The starting design is a 69-residue helical minibinder that lays its second and third helices against a mostly helical surface of its target, a MerR family transcriptional regulator from Pseudomonadota.

Target sequence: MLSIQDVIDYCDLERGEIEAIAEHEHIPVTVAAEMSEVLLCTPDGVCRLHTMIIENMQHALDAGHFEHVKDLAETYEHLQRTHPMPSQYQPGA

Starting binder sequence: MSEEEKRRVAEEIRKEAERILEKHGVKSPRIRALIYAVVLAGLFFLASGRLTPITLRNLYIALEALAKQ

Predicted complex (target, then binder):
Amino acid sequence: MLSIQDVIDYCDLERGEIEAIAEHEHIPVTVAAEMSEVLLCTPDGVCRLHTMIIENMQHALDAGHFEHVKDLAETYEHLQRTHPMPSQYQPGA
Amino acid sequence: MSEEEKRRVAEEIRKEAERILEKHGVKSPRIRALIYAVVLAGLFFLASGRLTPITLRNLYIALEALAKQ
Repeated sequence: MLSIQDVIDYCDLERGEIEAIAEHEHIPVTVAAEMSEVLLCTPDGVCRLHTMIIENMQHALDAGHFEHVKDLAETYEHLQRTHPMPSQYQPGA
Repeated sequence: MSEEEKRRVAEEIRKEAERILEKHGVKSPRIRALIYAVVLAGLFFLASGRLTPITLRNLYIALEALAKQ
């Protein structure tokens, strides 16, 4: 039987990134892990991952949830290093 | 909000972030990267026309908190 940790262990993303997807979409972590695999297949999908984390951070800023903002900033810094925004979506090009 | 106003506010946000970095003597590349990530989120809010004065205040509070660690 697969645990939630077993599913996360098969993903290219870290747990924080998968949890951000689950938060944004209001879905279980195991579903978010499956979604992440599909999203990583295309430049559009990577762009969506960045957007989800940014939107989560916007909501946390709006609500004044500063510890969550810190957690999301750490998550987003890691995503930027491992799966950078595709050049075709970068502003100011 | 006009494009010129968005550009002016974006520059104010960037300047305030640099002021905060200097004020707290932030040298760690990781802490600086966290601050820049939060700045980026604020700039996306601004570009969408959704940045309110309350959220801008919270943005600066978050930047100060990151700079102090």

All structures and outcomes here are computed predictions, untested by experiment.

Along binder helix 2, Leu34 rests on target Ala73 and Glu74, and Val38 on target Met57 and Val69. Binder Leu40, Ala41, Phe44 and Phe45 meet target Tyr76, Met57, Ile54 and Gln58, respectively.

Helix 3 gathers around target Leu61 and Phe66. Here binder Thr55 hydrogen-bonds to target Asp62, and binder Asn58 to the backbone of target Leu61. Toward the end of the binder, Leu66 and Gln69 both reach target Lys70.

Each step mutates the current lead, the best binder so far, and is judged against it.

## Step 1: Arg30 to Lys, Leu66 to Ser

Binder Arg30 only grazes target Glu74, while Leu66 lies against target Lys70. The verdict on this pair: probably a far worse binder.

Neither new residue holds a steady contact, and binder Val38 leaves target Met57. Lysine preserves the charge at position 30, so the loss of leucine's nonpolar bulk is the likelier cause. The starting design remains the lead.

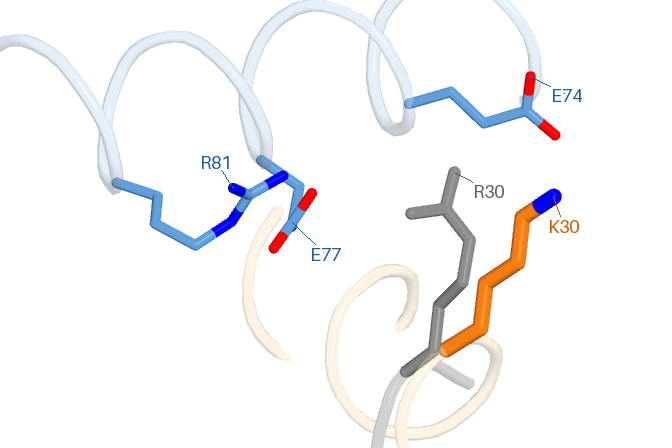
Arg30 to Lys beside target Glu74, Glu77 and Arg81, with the old side chain gray, the new one orange and target residues blue. Only one of the repeated predictions is pictured each time, with dashes for its possible hydrogen bonds; the discussion ignores those that don't recur across predictions.

## Step 2: Leu40 to Asp, Phe44 to Leu

Binder Leu40 touches target Tyr76, and Phe44 touches target Ile54. If you make both mutations, predicted binding goes up, and this variant becomes the lead.

Asp40 hydrogen-bonds to target Gln80, while Leu44 keeps the contact with target Ile54. A carboxylate is a good acceptor for a glutamine amide, which may explain the gain, although neither mutation is tested alone.

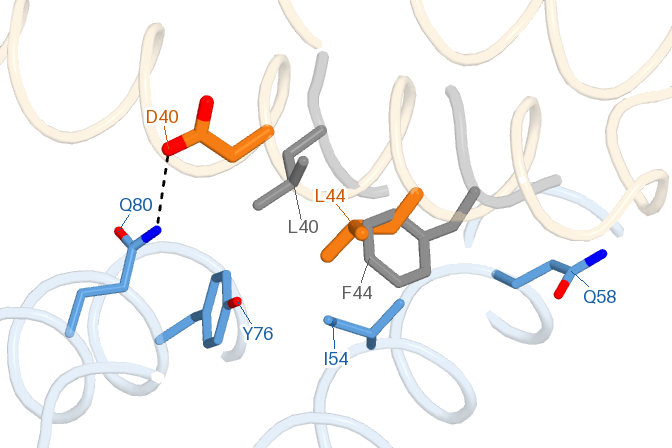
Phe44 to Leu and Leu40 to Asp, with target Ile54, Gln58, Tyr76 and Gln80.

## Step 3: Leu44 to Phe, Ala65 to Gln

Binder Leu44 sits on target Ile54, and Ala65, in helix 3, has no steady partner. This variant shows a predicted affinity gain, and both mutations carry forward alongside Asp40.

The restored Phe44 still meets target Ile54, and Gln65 reaches target Phe66 and Lys70. The longer reach at 65, the larger ring at 44, or both could be responsible.

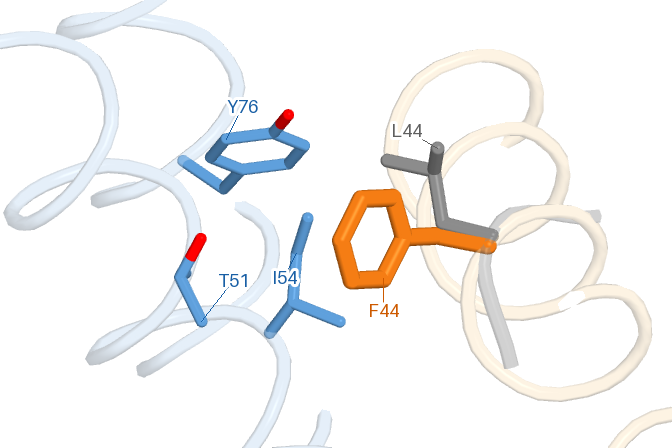
Leu44 to Phe, with target Thr51, Ile54 and Tyr76.

## Step 4: Leu34 to Lys, Phe45 to Thr

In the current lead, Leu34 lies against target Glu74 and Glu77, and Phe45 against target Gln58. Once both are mutated, the binder is expected to grip about as tightly as the lead, which stays in place.

Lys34 touches target Ala73 and Glu74, Thr45 retains target Gln58, and binder Arg50 gains a salt bridge to target Glu55. An aromatic ring seems unnecessary at 45.

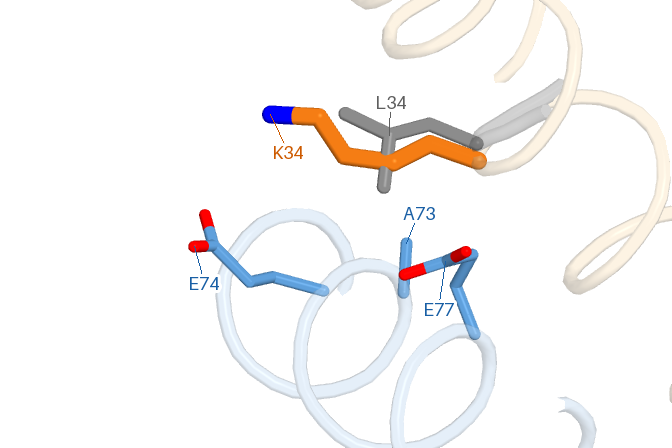
Leu34 to Lys, with target Ala73, Glu74 and Glu77.

## Step 5: Leu34 to Thr, Asn58 to Val

Here we examine binder Leu34, beside target Glu74 and Glu77, and Asn58, which bonds to the backbone of target Leu61. Predicted binding is greatly diminished by the pair, so it is set aside.

Thr34 contacts target Ala73 and Glu74. Val58 still touches target Leu61 and Phe66, but its side chain cannot form a hydrogen bond, a plausible source of the loss.

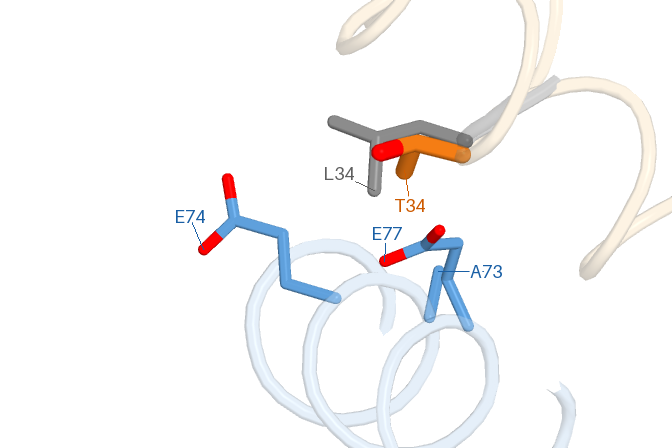
Leu34 to Thr, with target Ala73, Glu74 and Glu77.

## Step 6: Phe44 to Gly, Phe45 to Ile

These adjacent binder rings cover target Ile54 and Gln58. Replacing them renders the binder far less potent in the prediction, and the lead stands.

The binder shifts, with Gly44 brushing target Thr42 and Ile45 meeting target Cys41. Glycine offers no side chain and favors helices poorly, so it probably undermines the packing around target Ile54.

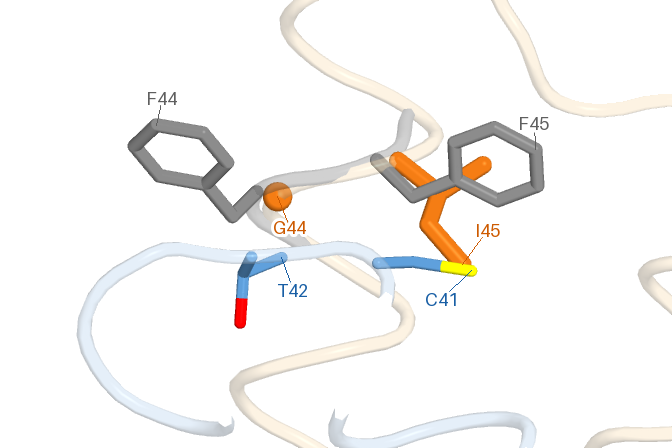
Phe45 to Ile and Phe44 to Gly near target Cys41 and Thr42, with the old binder laid onto the new pose.

## Step 7: Arg30 to Val, Asn58 to Tyr

The lead's Arg30 forms a salt bridge with target Glu74, and its Asn58 bonds to the target backbone. This combination is probably a worse binder and is not kept.

Val30 has no steady partner. Tyr58 spreads over target Leu61, Asp62 and Phe66 without the hydrogen bond, suggesting that extra surface is a poor substitute for a well-placed amide.

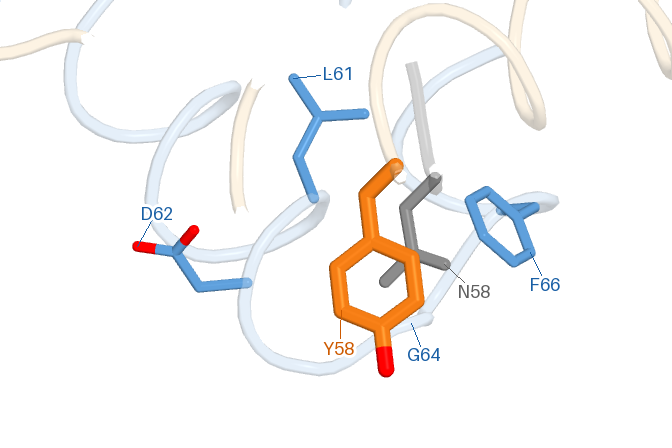
Asn58 to Tyr, with target Leu61, Asp62, Gly64 and Phe66.

## Step 8: Ala33 to Gly, Gln65 to Ile

Binder Ala33 touches target Glu77, and Gln65 touches target Phe66 and Lys70. If you make these mutations, predicted binding stays about where it is, so the lead is unchanged.

Gly33 hardly reaches target Glu77, while Ile65 keeps both of glutamine's partners. Position 65 seems to contribute through packing more than polarity.

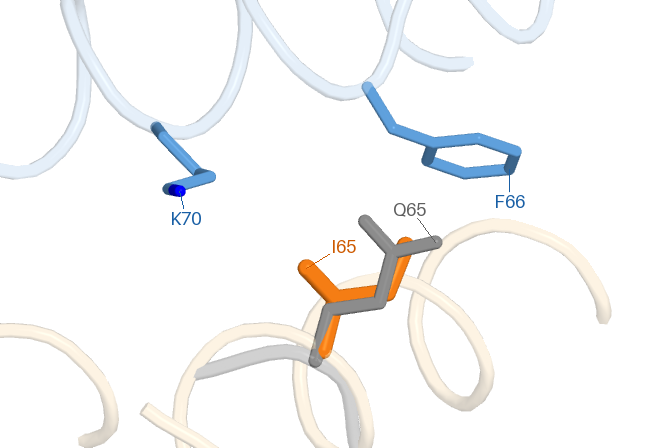
Gln65 to Ile, with target Phe66 and Lys70.

## Step 9: Arg30 to Met, Leu66 to Lys

Binder Arg30 pairs with target Glu74, while Leu66 now only skims target Lys70 and Ala73. The variant shows a large predicted affinity loss and is dropped.

The binder cannot be placed reliably, so there are no new contacts to interpret. One possibility is that a positive charge is unwelcome so near target Lys70.

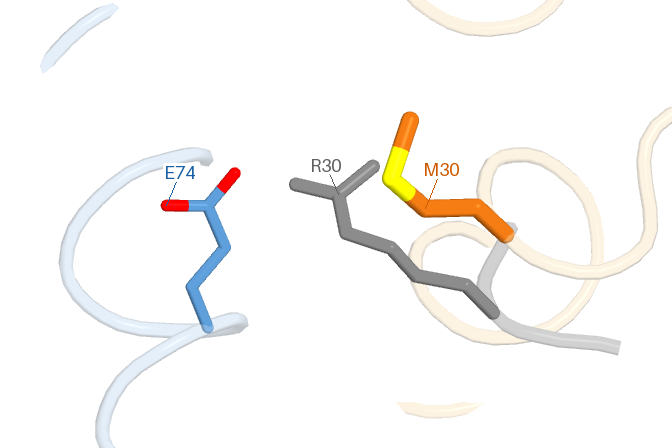
Arg30 to Met, with target Glu74.

## Step 10: Arg30 to Met, Ala33 to Val

Binder Arg30 and Ala33, a helical turn apart, meet target Glu74 and Glu77, respectively. Once they are mutated, the binder is expected to grip more loosely than the current lead, which is retained.

Met30 loses the salt bridge, and Val33 stays on target Glu77. Binder Leu34 leaves that glutamate and Val38 leaves target Ala73, so the branched valine may disturb how helix 2 sits.

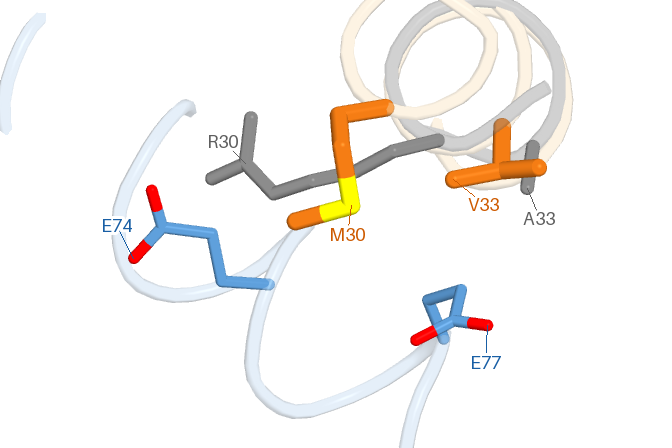
Ala33 to Val and Arg30 to Met, with target Glu74 and Glu77.

## Step 11: Ala33 to Gly, Asn58 to Thr

Here the mutations replace binder Ala33, on target Glu77, and Asn58, on target Leu61 and Phe66. Modelled binding is diminished, and the lead holds.

Gly33 makes only a glancing contact, and Thr58 keeps the packing but loses the backbone hydrogen bond. Since Gly33 is tolerated in step 8, suspicion falls on threonine, which is polar but perhaps too short.

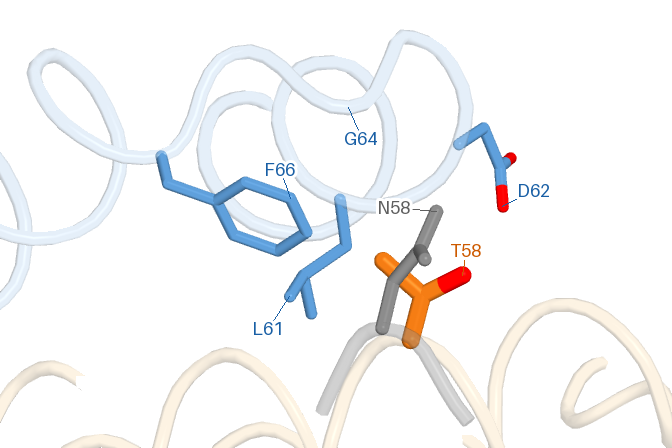
Asn58 to Thr, with target Leu61, Asp62, Gly64 and Phe66.

## Step 12: Thr55 to Lys, Leu66 to Phe

Binder Thr55 hydrogen-bonds to target Asp62, and Leu66 lightly touches target Lys70 and Ala73. These mutations are predicted to render the binder much less potent, and neither is kept.

Lys55 forms a salt bridge with target Asp62, and the new ring meets target Phe66, Val69 and Lys70. However, binder Val38 loses target Met57 and Ala73. Added bulk on helix 3 may gain local contacts at the expense of helix 2.

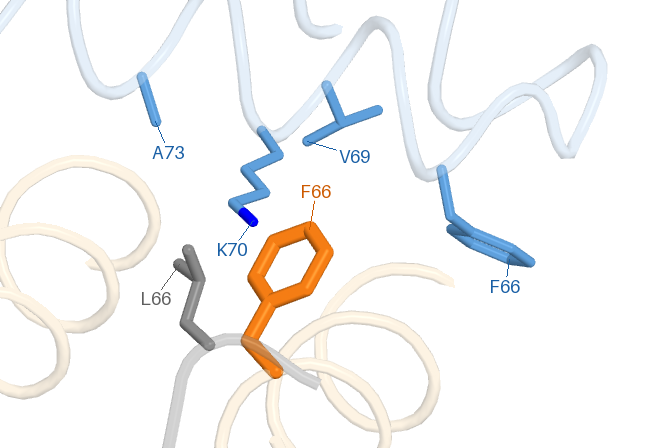
Binder Leu66 to Phe, with target Phe66, Val69, Lys70 and Ala73.

## Step 13: Ala37 to Met, Phe45 to Ala

Binder Ala37 lies against target Glu77, and Phe45 against target Gln58. The assessment: probably a far worse binder, leaving the lead as it is.

The binder adopts a different pose, with Met37 on target Leu39 and Arg48, and Ala45 just reaching target Cys41 and Thr42. Crowding at 37, lost packing at 45, or both may disfavor the original fit.

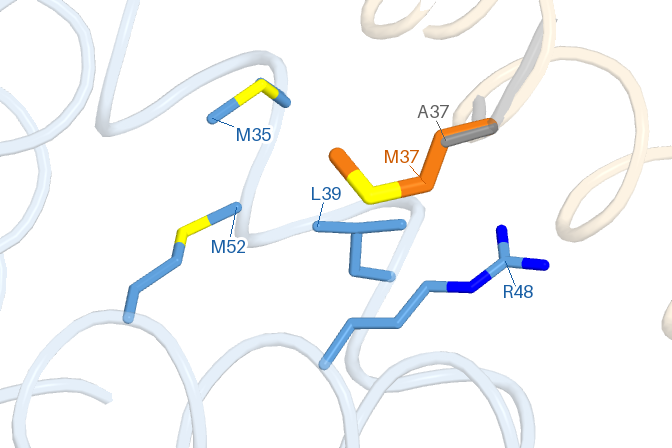
Ala37 to Met near target Met35, Leu39, Arg48 and Met52, with the old binder laid onto the new pose.

## Step 14: Leu34 to His, Ala62 to Leu

Binder Leu34 contacts target Glu74 and Glu77, while Ala62 sits against target Phe66. If you make both mutations, predicted binding falls steeply, so the lead stays.

His34 hydrogen-bonds to the backbone of target Lys70, and Leu62 reaches target Leu61, Val69 and Lys70. Meanwhile binder Val38 loses target Met57 and Ala73, and Gln65 loses target Phe66. Leucine may act as a wedge where alanine allows a close approach.

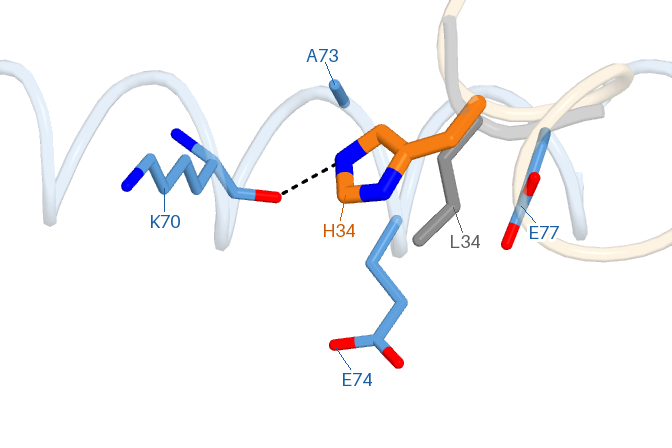
Leu34 to His, with target Lys70, Ala73, Glu74 and Glu77.

## Step 15: Arg30 to Glu, Phe45 to Ile

Binder Arg30 makes its salt bridge with target Glu74, and Phe45 rests on target Gln58. The variant shows a predicted affinity gain and becomes the lead.

Glu30 has no steady contact, so that salt bridge appears dispensable. Ile45 touches both target Ile54 and Gln58, binder Arg50 pairs with target Glu55, and binder Thr55 regains target Leu61. Better nonpolar packing at 45 is a reasonable explanation, though Glu30 may contribute. The result also points to Gly44 as the trouble in step 6.

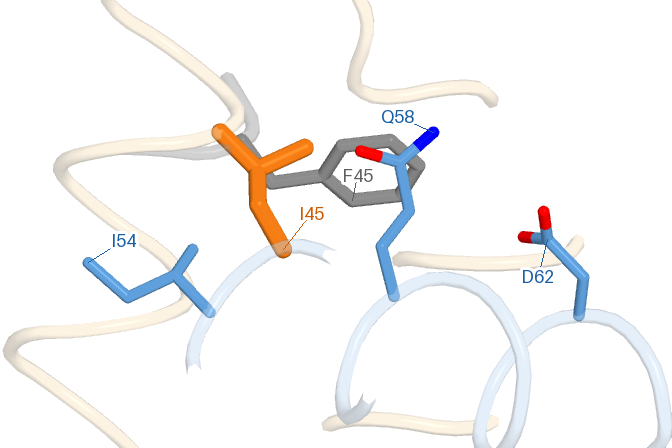
Phe45 to Ile, with target Ile54, Gln58 and Asp62.

## Step 16: Val38 to Ala, Gln65 to Leu

Binder Val38 sits against target Met57 and Ala73, and Gln65 against target Phe66. Once both are mutated, the binder is expected to hold more loosely than the current lead, so neither mutation carries forward.

Leu65 keeps target Phe66, but Ala38 only grazes target Leu61 and Val69, and binder Gln69 loses its hydrogen bond to target Lys70. Alanine probably leaves a nonpolar patch underfilled.

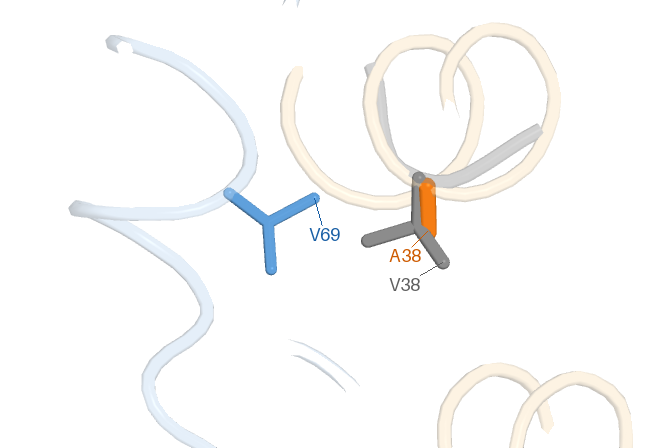
Val38 to Ala near target Val69, with the old binder laid onto the new pose.

## What the target asks of a binder

The best design is the variant from step 15. It differs from the start by Arg30 to Glu, Leu40 to Asp, Phe45 to Ile and Ala65 to Gln, and is predicted to bind far better, with a confidently modelled interface.

Final binder sequence: MSEEEKRRVAEEIRKEAERILEKHGVKSPEIRALIYAVVDAGLFILASGRLTPITLRNLYIALEQLAKQ

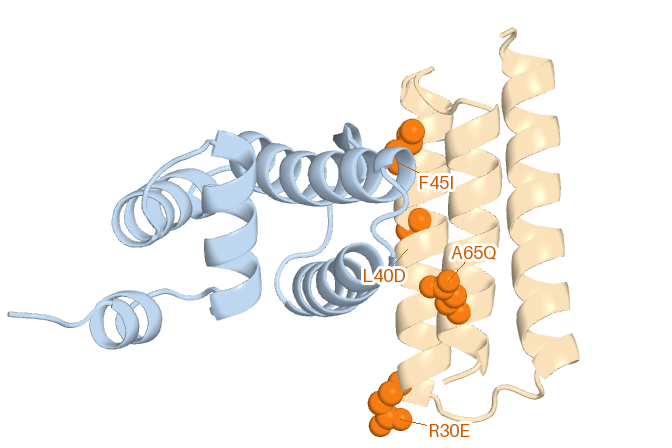
The whole final complex, with the target pale blue, the binder pale orange and side chains that differ from the start as orange spheres.

Because mutations come in pairs, preferences at single positions are inferences. On binder helix 2, the predictions favor a nonpolar face of Val38, Ala41, Phe44 and Ile45 over target Ile54 and Met57, with Asp40 bonding to target Gln80. Small residues suit binder positions 33 and 37, while 34 appears to accept leucine or lysine.

On binder helix 3, they favor Thr55 bonding to target Asp62 and Asn58 to the backbone of target Leu61. Target Phe66 is best surrounded by binder Ile61, a small Ala62 and a residue at 65 long enough to reach it. Binder Leu66 is worth keeping despite its modest contacts, since every variant replacing it fares far worse.

The predictions disfavor stripping side chains from binder positions 38, 44 and 45, enlarging 37 or 62, and giving up the amide at 58. Salt bridges are a poor guide, as the one from binder Arg50 appears in better and worse variants alike. Above all, the predictions favor side chains sized to keep both helices seated together.